# Reading binder mutations against pyridoxamine 5'-phosphate oxidase

The target is pyridoxamine 5'-phosphate oxidase from Geodermatophilaceae.

Target sequence: MPTTDPDRRHEALVREDCLRLLATTAIGRLAYTQAALPVVRPVSFSLDGDEVLIPATPGSPLLGAVRGSVVAFEADAYDAIARTGWTVTVIGPSRVLGGLPRPDLCLIAVHQGLVRGWRTCAPPLG

Starting binder: DSFFNFSSDPREFARFRARIMAKLRRNAEEAARNGTEEERRNMALKFRMFEEFFDAMEEEIRRRQ

The predicted pose of the binder on its target:
Amino acid sequence: MPTTDPDRRHEALVREDCLRLLATTAIGRLAYTQAALPVVRPVSFSLDGDEVLIPATPGSPLLGAVRGSVVAFEADAYDAIARTGWTVTVIGPSRVLGGLPRPDLCLIAVHQGLVRGWRTCAPPLG
Amino acid sequence: DSFFNFSSDPREFARFRARIMAKLRRNAEEAARNGTEEERRNMALKFRMFEEFFDAMEEEIRRRQ
């Protein structure tokens, strides 16, 4: 969120609007803890029911870091012409879908437990 | 069981893939009609990424039969 623009208003988003906005973008960031350090990685995602689905590729360190832990997922957008934007963060427990002993391909599911978002609005005309 | 096993139930995989891809296709079509140029590109990209991912999963499921 560009917070240095003094003529813009910032509004908290309700959950439904947060989820609607997430559906308009392709890439987010998954934040998790690995070896006691915060790690942030860009990820593709889709929404399905009360989960964020994240495809994981073979050998990804995500698989070891996200099994059962609480993680954060974030996406945002900024329109530089209108000087408006939004951010949405989803925090929840994670799990791996697939269940295969050897699968190099799987989905990570992040439960939409806490969904928070903010938007920067255009100023009133006048 | 909440556990989802793609290689043990090809019909469950097919239903799951169809549900996700239908939503992504609708979003891509809507962005193409009514979205900004950026939104159109984003939704097209997301559709292709999931399509490729599901194709790879389907191949892996087939290989394990």

Every structure here, and every verdict on whether binding rises, falls or holds, is computed rather than measured.

## Arginine 19 to glutamine, asparagine 27 to methionine, phenylalanine 50 to methionine

Q: Do these binder mutations help or hurt, compared with the starting design?

A: They are predicted to hurt badly, leaving no reliable placement. In the starting design, our first incumbent, Arg19 of helix 1 forms a salt bridge with target Asp48, and Asn27 grazes target Ala23. Phe50 of helix 2 rests on target Ser44, Phe45, Ser46 and Pro55. A charge and a ring disappear together, so neither can be singled out.

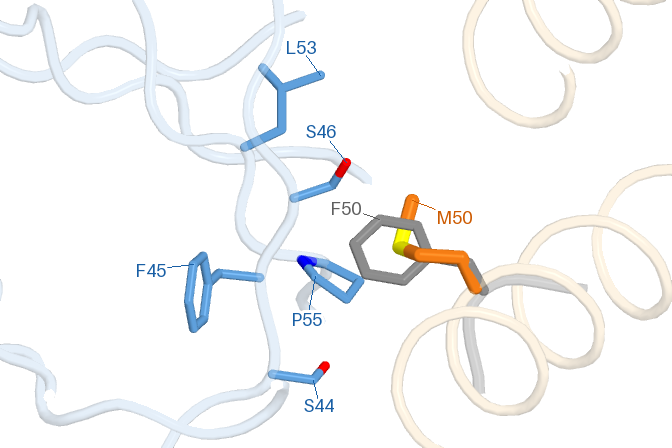
Phenylalanine 50 to methionine near target Ser44, Phe45, Ser46 and Pro55, with the old side chain gray, the new one orange and target residues blue. Here and below, any dashes link polar atoms that lie close in one sampled model; the discussion ignores those that don't recur across predictions.

## Phenylalanine 3 to tyrosine, alanine 56 to tryptophan

Q: Judge this variant: does predicted binding drop?

A: Yes, steeply, and no dependable pose emerges. Phe3, in the binder's strand, only brushes target Val96, as Ala56 in helix 2 does target Leu105. The added bulk may not fit, but such faint contacts explain little.

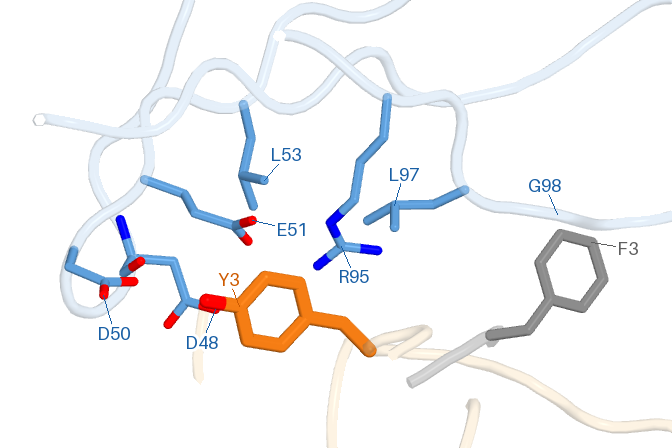
Phenylalanine 3 to tyrosine, overlaid on the earlier pose near target Arg95, Leu97 and Gly98.

## Phenylalanine 50 to isoleucine

Q: Would the binder bind better or worse with isoleucine here?

A: Worse, by prediction. Ile50 keeps target Pro55 but loses Ser44, Phe45 and Ser46, and binder Lys23 loses its hydrogen bond to the target's Leu47 backbone. Though hydrophobic, a short branched side chain apparently cannot cover what the flat ring does.

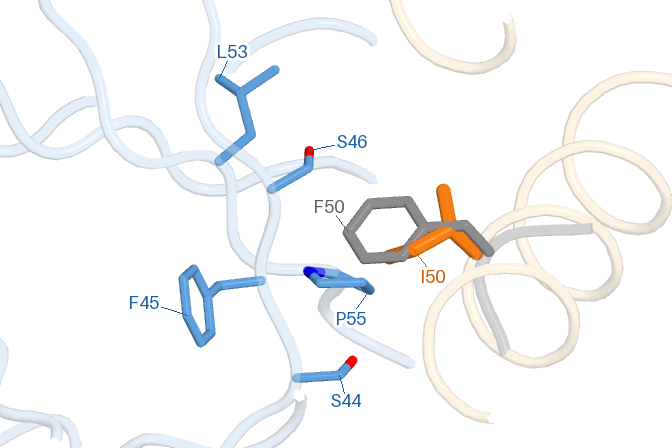
Phenylalanine 50 to isoleucine beside target Ser44, Phe45, Ser46 and Pro55.

## Phenylalanine 53 to tryptophan

Q: Does tryptophan improve complementarity with the target?

A: No, modelled binding worsens. Phe53, in helix 2, lies against target Pro55, Leu105, Cys106 and Leu107. Trp53 adds a hydrogen bond to the Cys106 backbone but gives up Leu105, while binder Met43 leaves target Ala23. The bond seemingly cannot repay the lost packing.

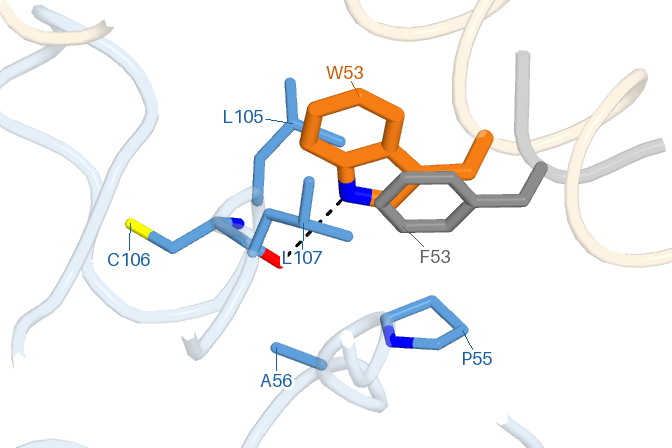
Phenylalanine 53 to tryptophan among target Pro55, Leu105, Cys106 and Leu107.

## Phenylalanine 4 to aspartate

Q: Is the aspartate variant predicted to be the better binder?

A: No, it is predicted to be comparable, and the incumbent stays. Either residue at this strand position merely skims target Gly98, which probably explains why a charge can replace a ring.

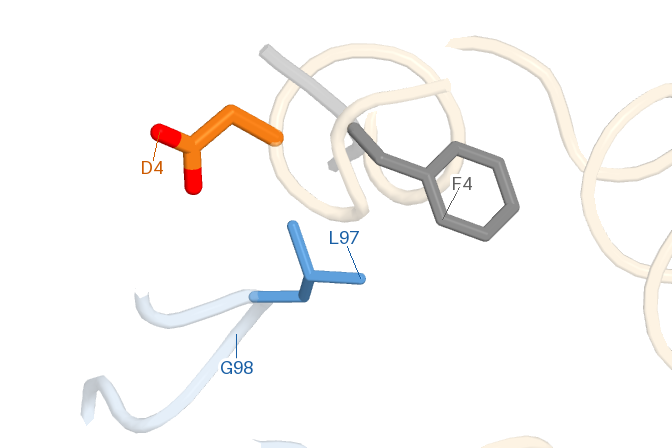
Phenylalanine 4 to aspartate near target Leu97 and Gly98.

## Phenylalanine 53 to tyrosine

Q: How would you describe tyrosine's impact on binding?

A: Negative, the prediction suggests. Tyr53 keeps target Pro55 and Leu107 and hydrogen-bonds to the target backbone at Ala56 and Cys106, but no longer packs against Leu105 or Cys106. Binder Glu39 gains target Thr24. As with tryptophan, a polar bond appears a poor trade for a close nonpolar fit.

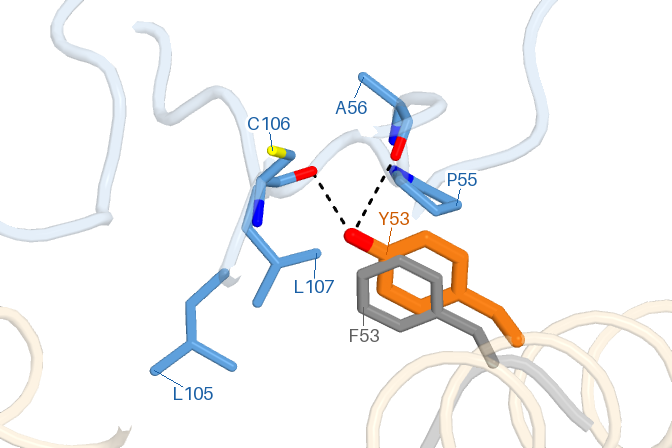
Phenylalanine 53 to tyrosine among target Pro55, Ala56, Leu105, Cys106 and Leu107.

## Phenylalanine 50 to threonine

Q: Does threonine help or hurt?

A: It hurts predicted binding severely, and the binder finds no convincing position. Smaller and more polar than isoleucine, threonine presumably covers even less of the target surface from Ser44 to Ser46 and at Pro55. This mutation alone is enough to unsettle the complex.

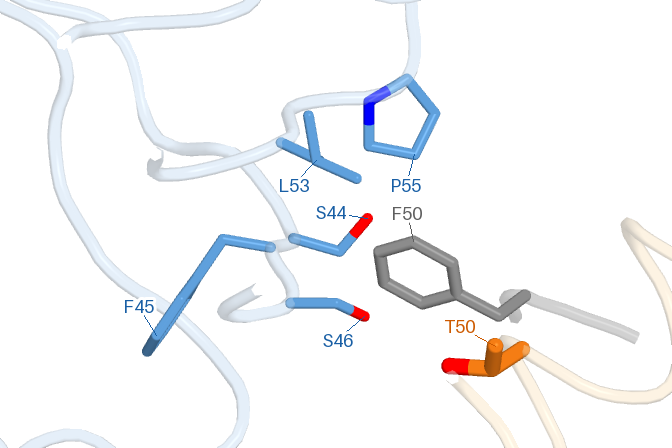
Phenylalanine 50 to threonine beside target Ser44, Phe45, Ser46 and Pro55.

## Arginine 19 to lysine, phenylalanine 50 to arginine, alanine 56 to serine

Q: Judge this variant: does binding to the target fall?

A: Yes, it is predicted to fall sharply, with no trustworthy pose. Lys19 retains the charge that pairs with target Asp48, and Ser56 alters only a marginal contact with target Leu105. A charge in place of the Phe50 ring is the likeliest cause, though it is not isolated.

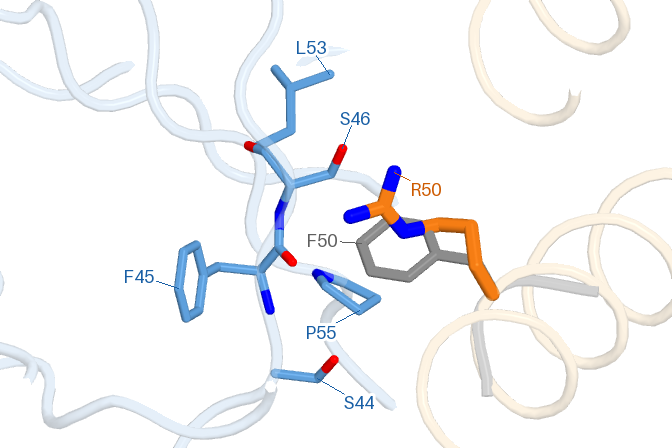
Phenylalanine 50 to arginine, overlaid on the earlier pose beside target Ser44, Phe45, Ser46 and Pro55.

## Serine 2 to glycine

Q: Would the binder bind better or worse with glycine here?

A: Better, as modelled, and this variant becomes the incumbent. Ser2, in the loop before the strand, grazes target Arg95, and Gly2 grazes Val96 as well. More telling, binder Phe3 settles onto target Val96, and Phe4 gains a backbone hydrogen bond with target Gly99. Binder Phe16 trades target Leu53 for Leu97. Glycine's flexibility may let the strand lie closer.

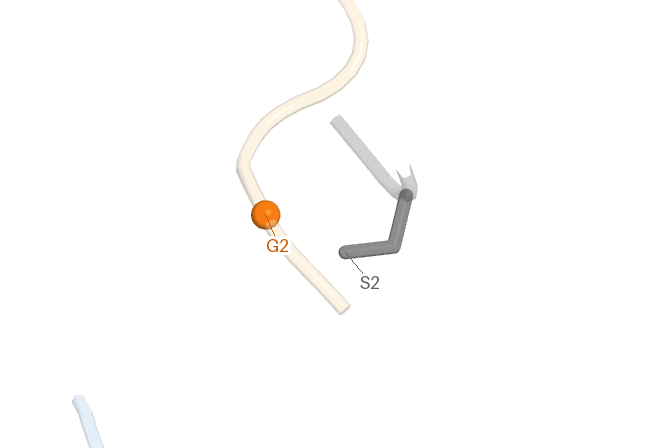
Serine 2 to glycine, with the old binder overlaid on the new pose and no target residue near enough to draw.

## Serine 7 to alanine, asparagine 27 to leucine

Q: Does this pair improve complementarity?

A: Yes, predicted binding improves, and both mutations join Gly2 in the incumbent. Loop residue Ser7 brushes target Leu100 and Pro101, Ala7 only Leu100, and position 27 has no stable contact before or after. Binder Phe4 switches a backbone bond from target Gly98 to Leu97, Arg64 moves from target Leu100 to Pro101, and Ile20 leaves target Leu53. Leucine may steady helix 1, but the contacts offer no clear explanation.

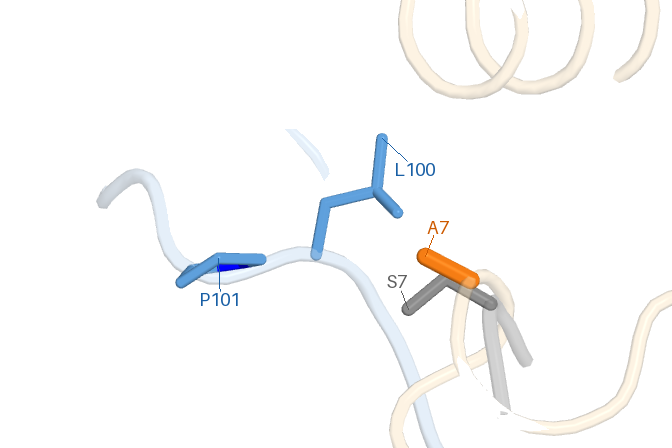
Serine 7 to alanine near target Leu100 and Pro101.

## Phenylalanine 6 to methionine, leucine 24 to aspartate

Q: Is this variant predicted to be the better binder?

A: No, it is predicted to be far worse. Loop residue Phe6 lies against target Gly98 and Gly99, bonding to the latter's backbone, whereas Met6 makes no lasting contact. Binder Phe4 also loses its backbone bonds to target Leu97 and Gly99. In helix 1, Asp24 turns a faint touch on target Ser46 into a hydrogen bond. The loosened strand probably outweighs that gain, though either mutation could be responsible.

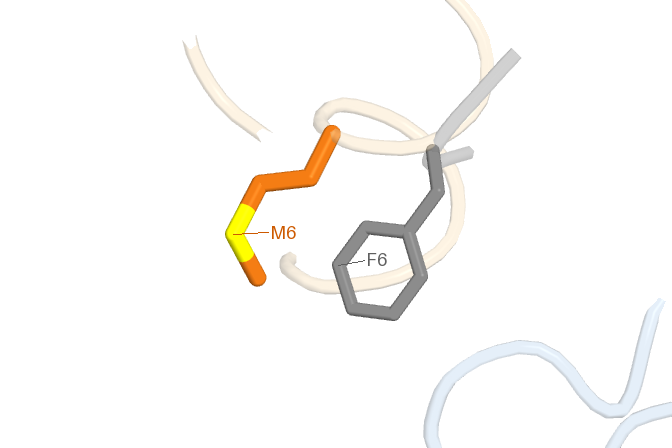
Phenylalanine 6 to methionine, with the old binder overlaid on the new pose and no target residue near enough to draw.

## Aspartate 1 to glutamine, phenylalanine 50 to leucine

Q: How would you describe this pair's impact on binding?

A: Strongly negative in the prediction, which gives no settled pose. Terminal Asp1 hardly reaches target Arg95, while Phe50 covers target Phe45, Ser46 and Pro55. Suspicion falls on the missing ring, although leucine is not tested alone.

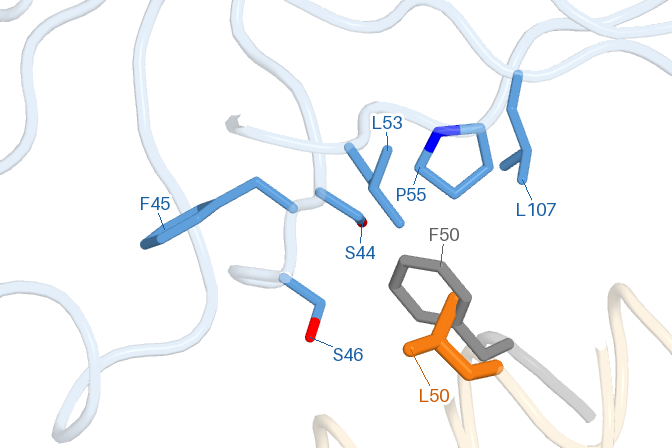
Phenylalanine 50 to leucine beside target Phe45, Ser46 and Pro55.

## Asparagine 5 to aspartate, lysine 23 to arginine

Q: Do these mutations help or hurt?

A: They are predicted to hurt greatly. Arg23 keeps lysine's bond to the target's Leu47 backbone and adds packing there. In the strand, Asp5 still skims target Gly99 but no longer Leu100 or Pro101. Binder Phe4 swaps a backbone bond from target Leu97 to Gly98, while Phe6 and Asn42 lose their bonds to target Gly99 and Thr24. These indirect losses may matter, but cannot be assigned to either mutation.

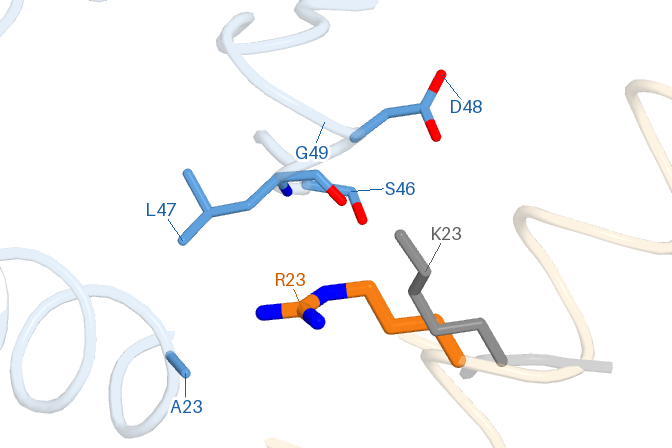
Lysine 23 to arginine near target Ser46, Leu47 and Asp48.

## Phenylalanine 3 to aspartate, phenylalanine 16 to leucine, leucine 27 to aspartate

Q: Judge this variant: does predicted binding drop?

A: No, it holds about steady, and the incumbent remains. Asp3 keeps target Val96 and exchanges Gly98 and Gly99 for a salt bridge with target Arg67. In helix 1, Leu16 keeps target Leu107 but loses Leu97, and Asp27 grazes target Ala23. Elsewhere, hydrogen bonds to the target's Thr24, Leu47 and Leu97 vanish as packing appears at Thr24, Leu47 and Leu53. Gains and losses seem to cancel.

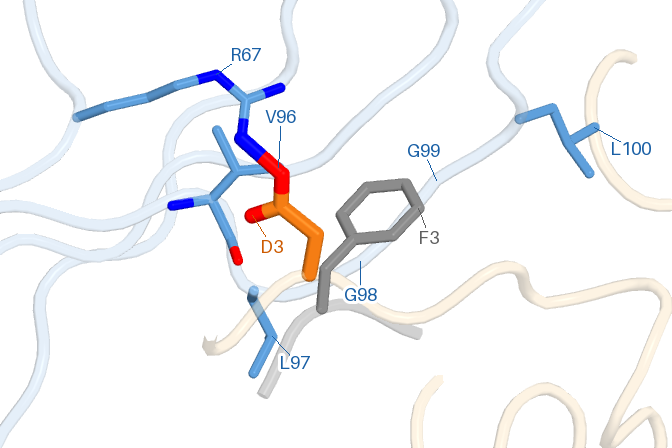
Phenylalanine 3 to aspartate near target Arg67, Val96, Gly98 and Gly99.

## Leucine 24 to isoleucine, phenylalanine 50 to glutamine

Q: Would the binder bind better or worse after these mutations?

A: Much worse, according to the model. Ile24 loses leucine's slight contact with target Ser46. Gln50 leaves target Pro55 and only brushes Phe45 and Ser46. The binder shifts, and Phe4 loses its backbone bonds to target Leu97 and Gly99. A polar amide is probably a poor substitute for the ring, though Ile24 may contribute.

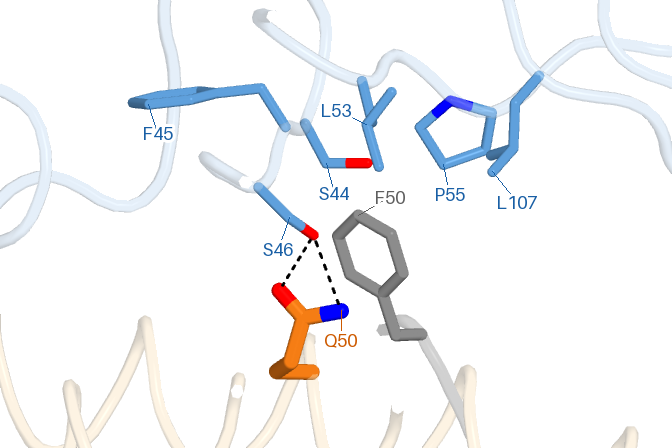
Phenylalanine 50 to glutamine beside target Phe45, Ser46 and Pro55.

## Isoleucine 20 to valine

Q: Does valine improve complementarity?

A: No, computed binding worsens. Ile20, in helix 1, presses against target Asp48, whereas Val20 only grazes target Ser46 and Leu53. Binder Lys46 gains packing with target Phe45, but valine, one carbon smaller, seems too short to fill its own space.

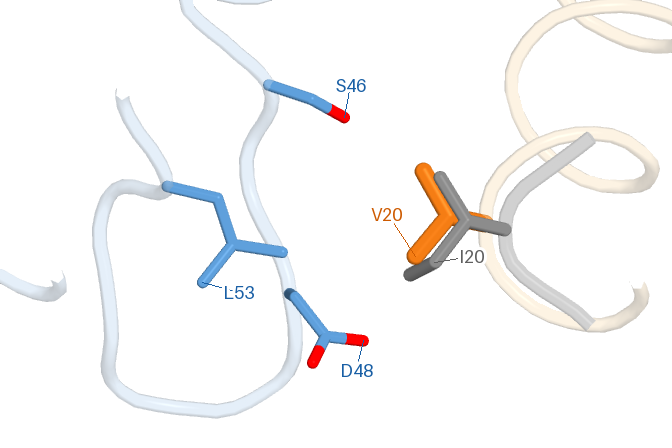
Isoleucine 20 to valine near target Ser46, Asp48 and Leu53.

## Phenylalanine 16 to leucine, arginine 19 to isoleucine, lysine 46 to alanine

Q: Is this variant predicted to be the better binder?

A: Yes, it is predicted better, and all three mutations enter the incumbent. Position 16 moves from target Leu97 and Leu107 to Asp48 and Leu53. Ile19 gives up the salt bridge to Asp48. In helix 2, Ala46 keeps target Ala26 but loses lysine's bond to the Thr25 backbone.

The binder shifts: Phe4 bonds to target Gly98 in place of Leu97 and Gly99, and Phe6 settles onto Leu97. Smaller side chains may allow a better seating, despite bringing binder Glu12 near the like charge of Asp48. No single mutation can take the credit.

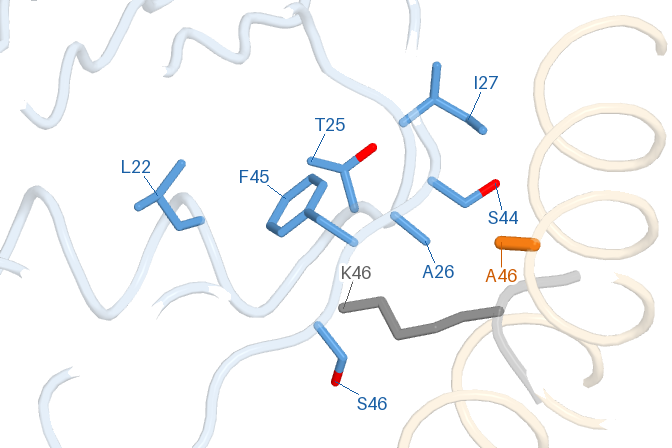
Lysine 46 to alanine near target Thr25, Ala26 and Phe45.

## Methionine 43 to leucine, alanine 46 to isoleucine, arginine 64 to asparagine

Q: How would you describe their impact on binding?

A: Very negative by prediction, with no credible placement. In the incumbent, these helix 2 residues meet target Thr25, Ala26 and Leu100 respectively. Branched side chains might crowd the target's Thr25 and Ala26 loop, and asparagine may fall short of Leu100, but the effects cannot be separated.

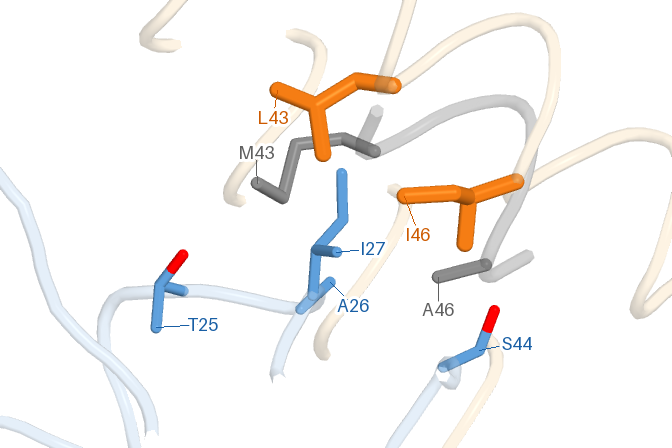
Alanine 46 to isoleucine and methionine 43 to leucine near target Thr25, Ala26 and Ile27.

## The final design

The best design carries Gly2, Ala7, Leu16, Ile19, Leu27 and Ala46. It is predicted to bind far better than the start, with a confidently modelled interface.

Final binder: DGFFNFASDPREFARLRAIIMAKLRRLAEEAARNGTEEERRNMALAFRMFEEFFDAMEEEIRRRQ

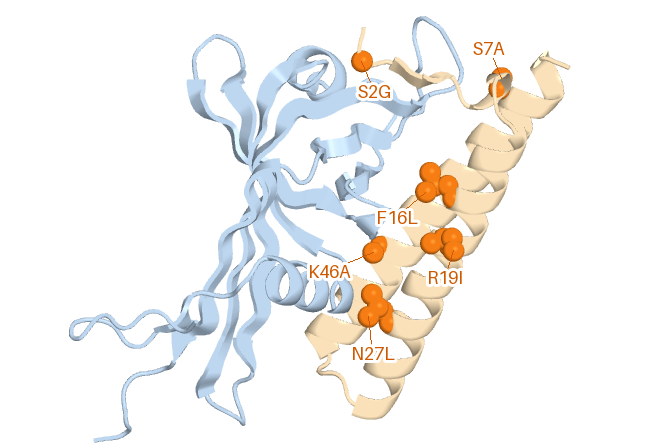
The final complex, with the target pale blue, the binder pale orange and side chains that differ from the start as orange spheres.

## What this target wants

Above all, the predictions favor phenylalanine at binder positions 50 and 53. Phe50 covers target Ser44 to Ser46, Pro55 and Leu107, and every variant replacing it fares worse. Phe53 fits target Pro55 and Leu105 to Leu107, where larger rings with hydrogen-bond donors are disfavored.

They also favor a binder strand paired through its backbone with target Val96 and Gly98, helped by a flexible Gly2. Aspartate is tolerated at position 4, and at 3 alongside other mutations, while Phe6 looks worth keeping.

In helix 1, position 20 prefers isoleucine to valine, Leu16 meets target Asp48 and Leu53, and Lys23 bonds to the target's Leu47 backbone. Arg19 is dispensable in the final setting, where binder Arg15 pairs with Asp48. Met43 and a small Ala46 appear to suit target Thr25 and Ala26, though neither is tested alone.

The predictions argue against shrinking well-packed side chains at 20 and 50, and against giving up close nonpolar contact just to gain a hydrogen bond.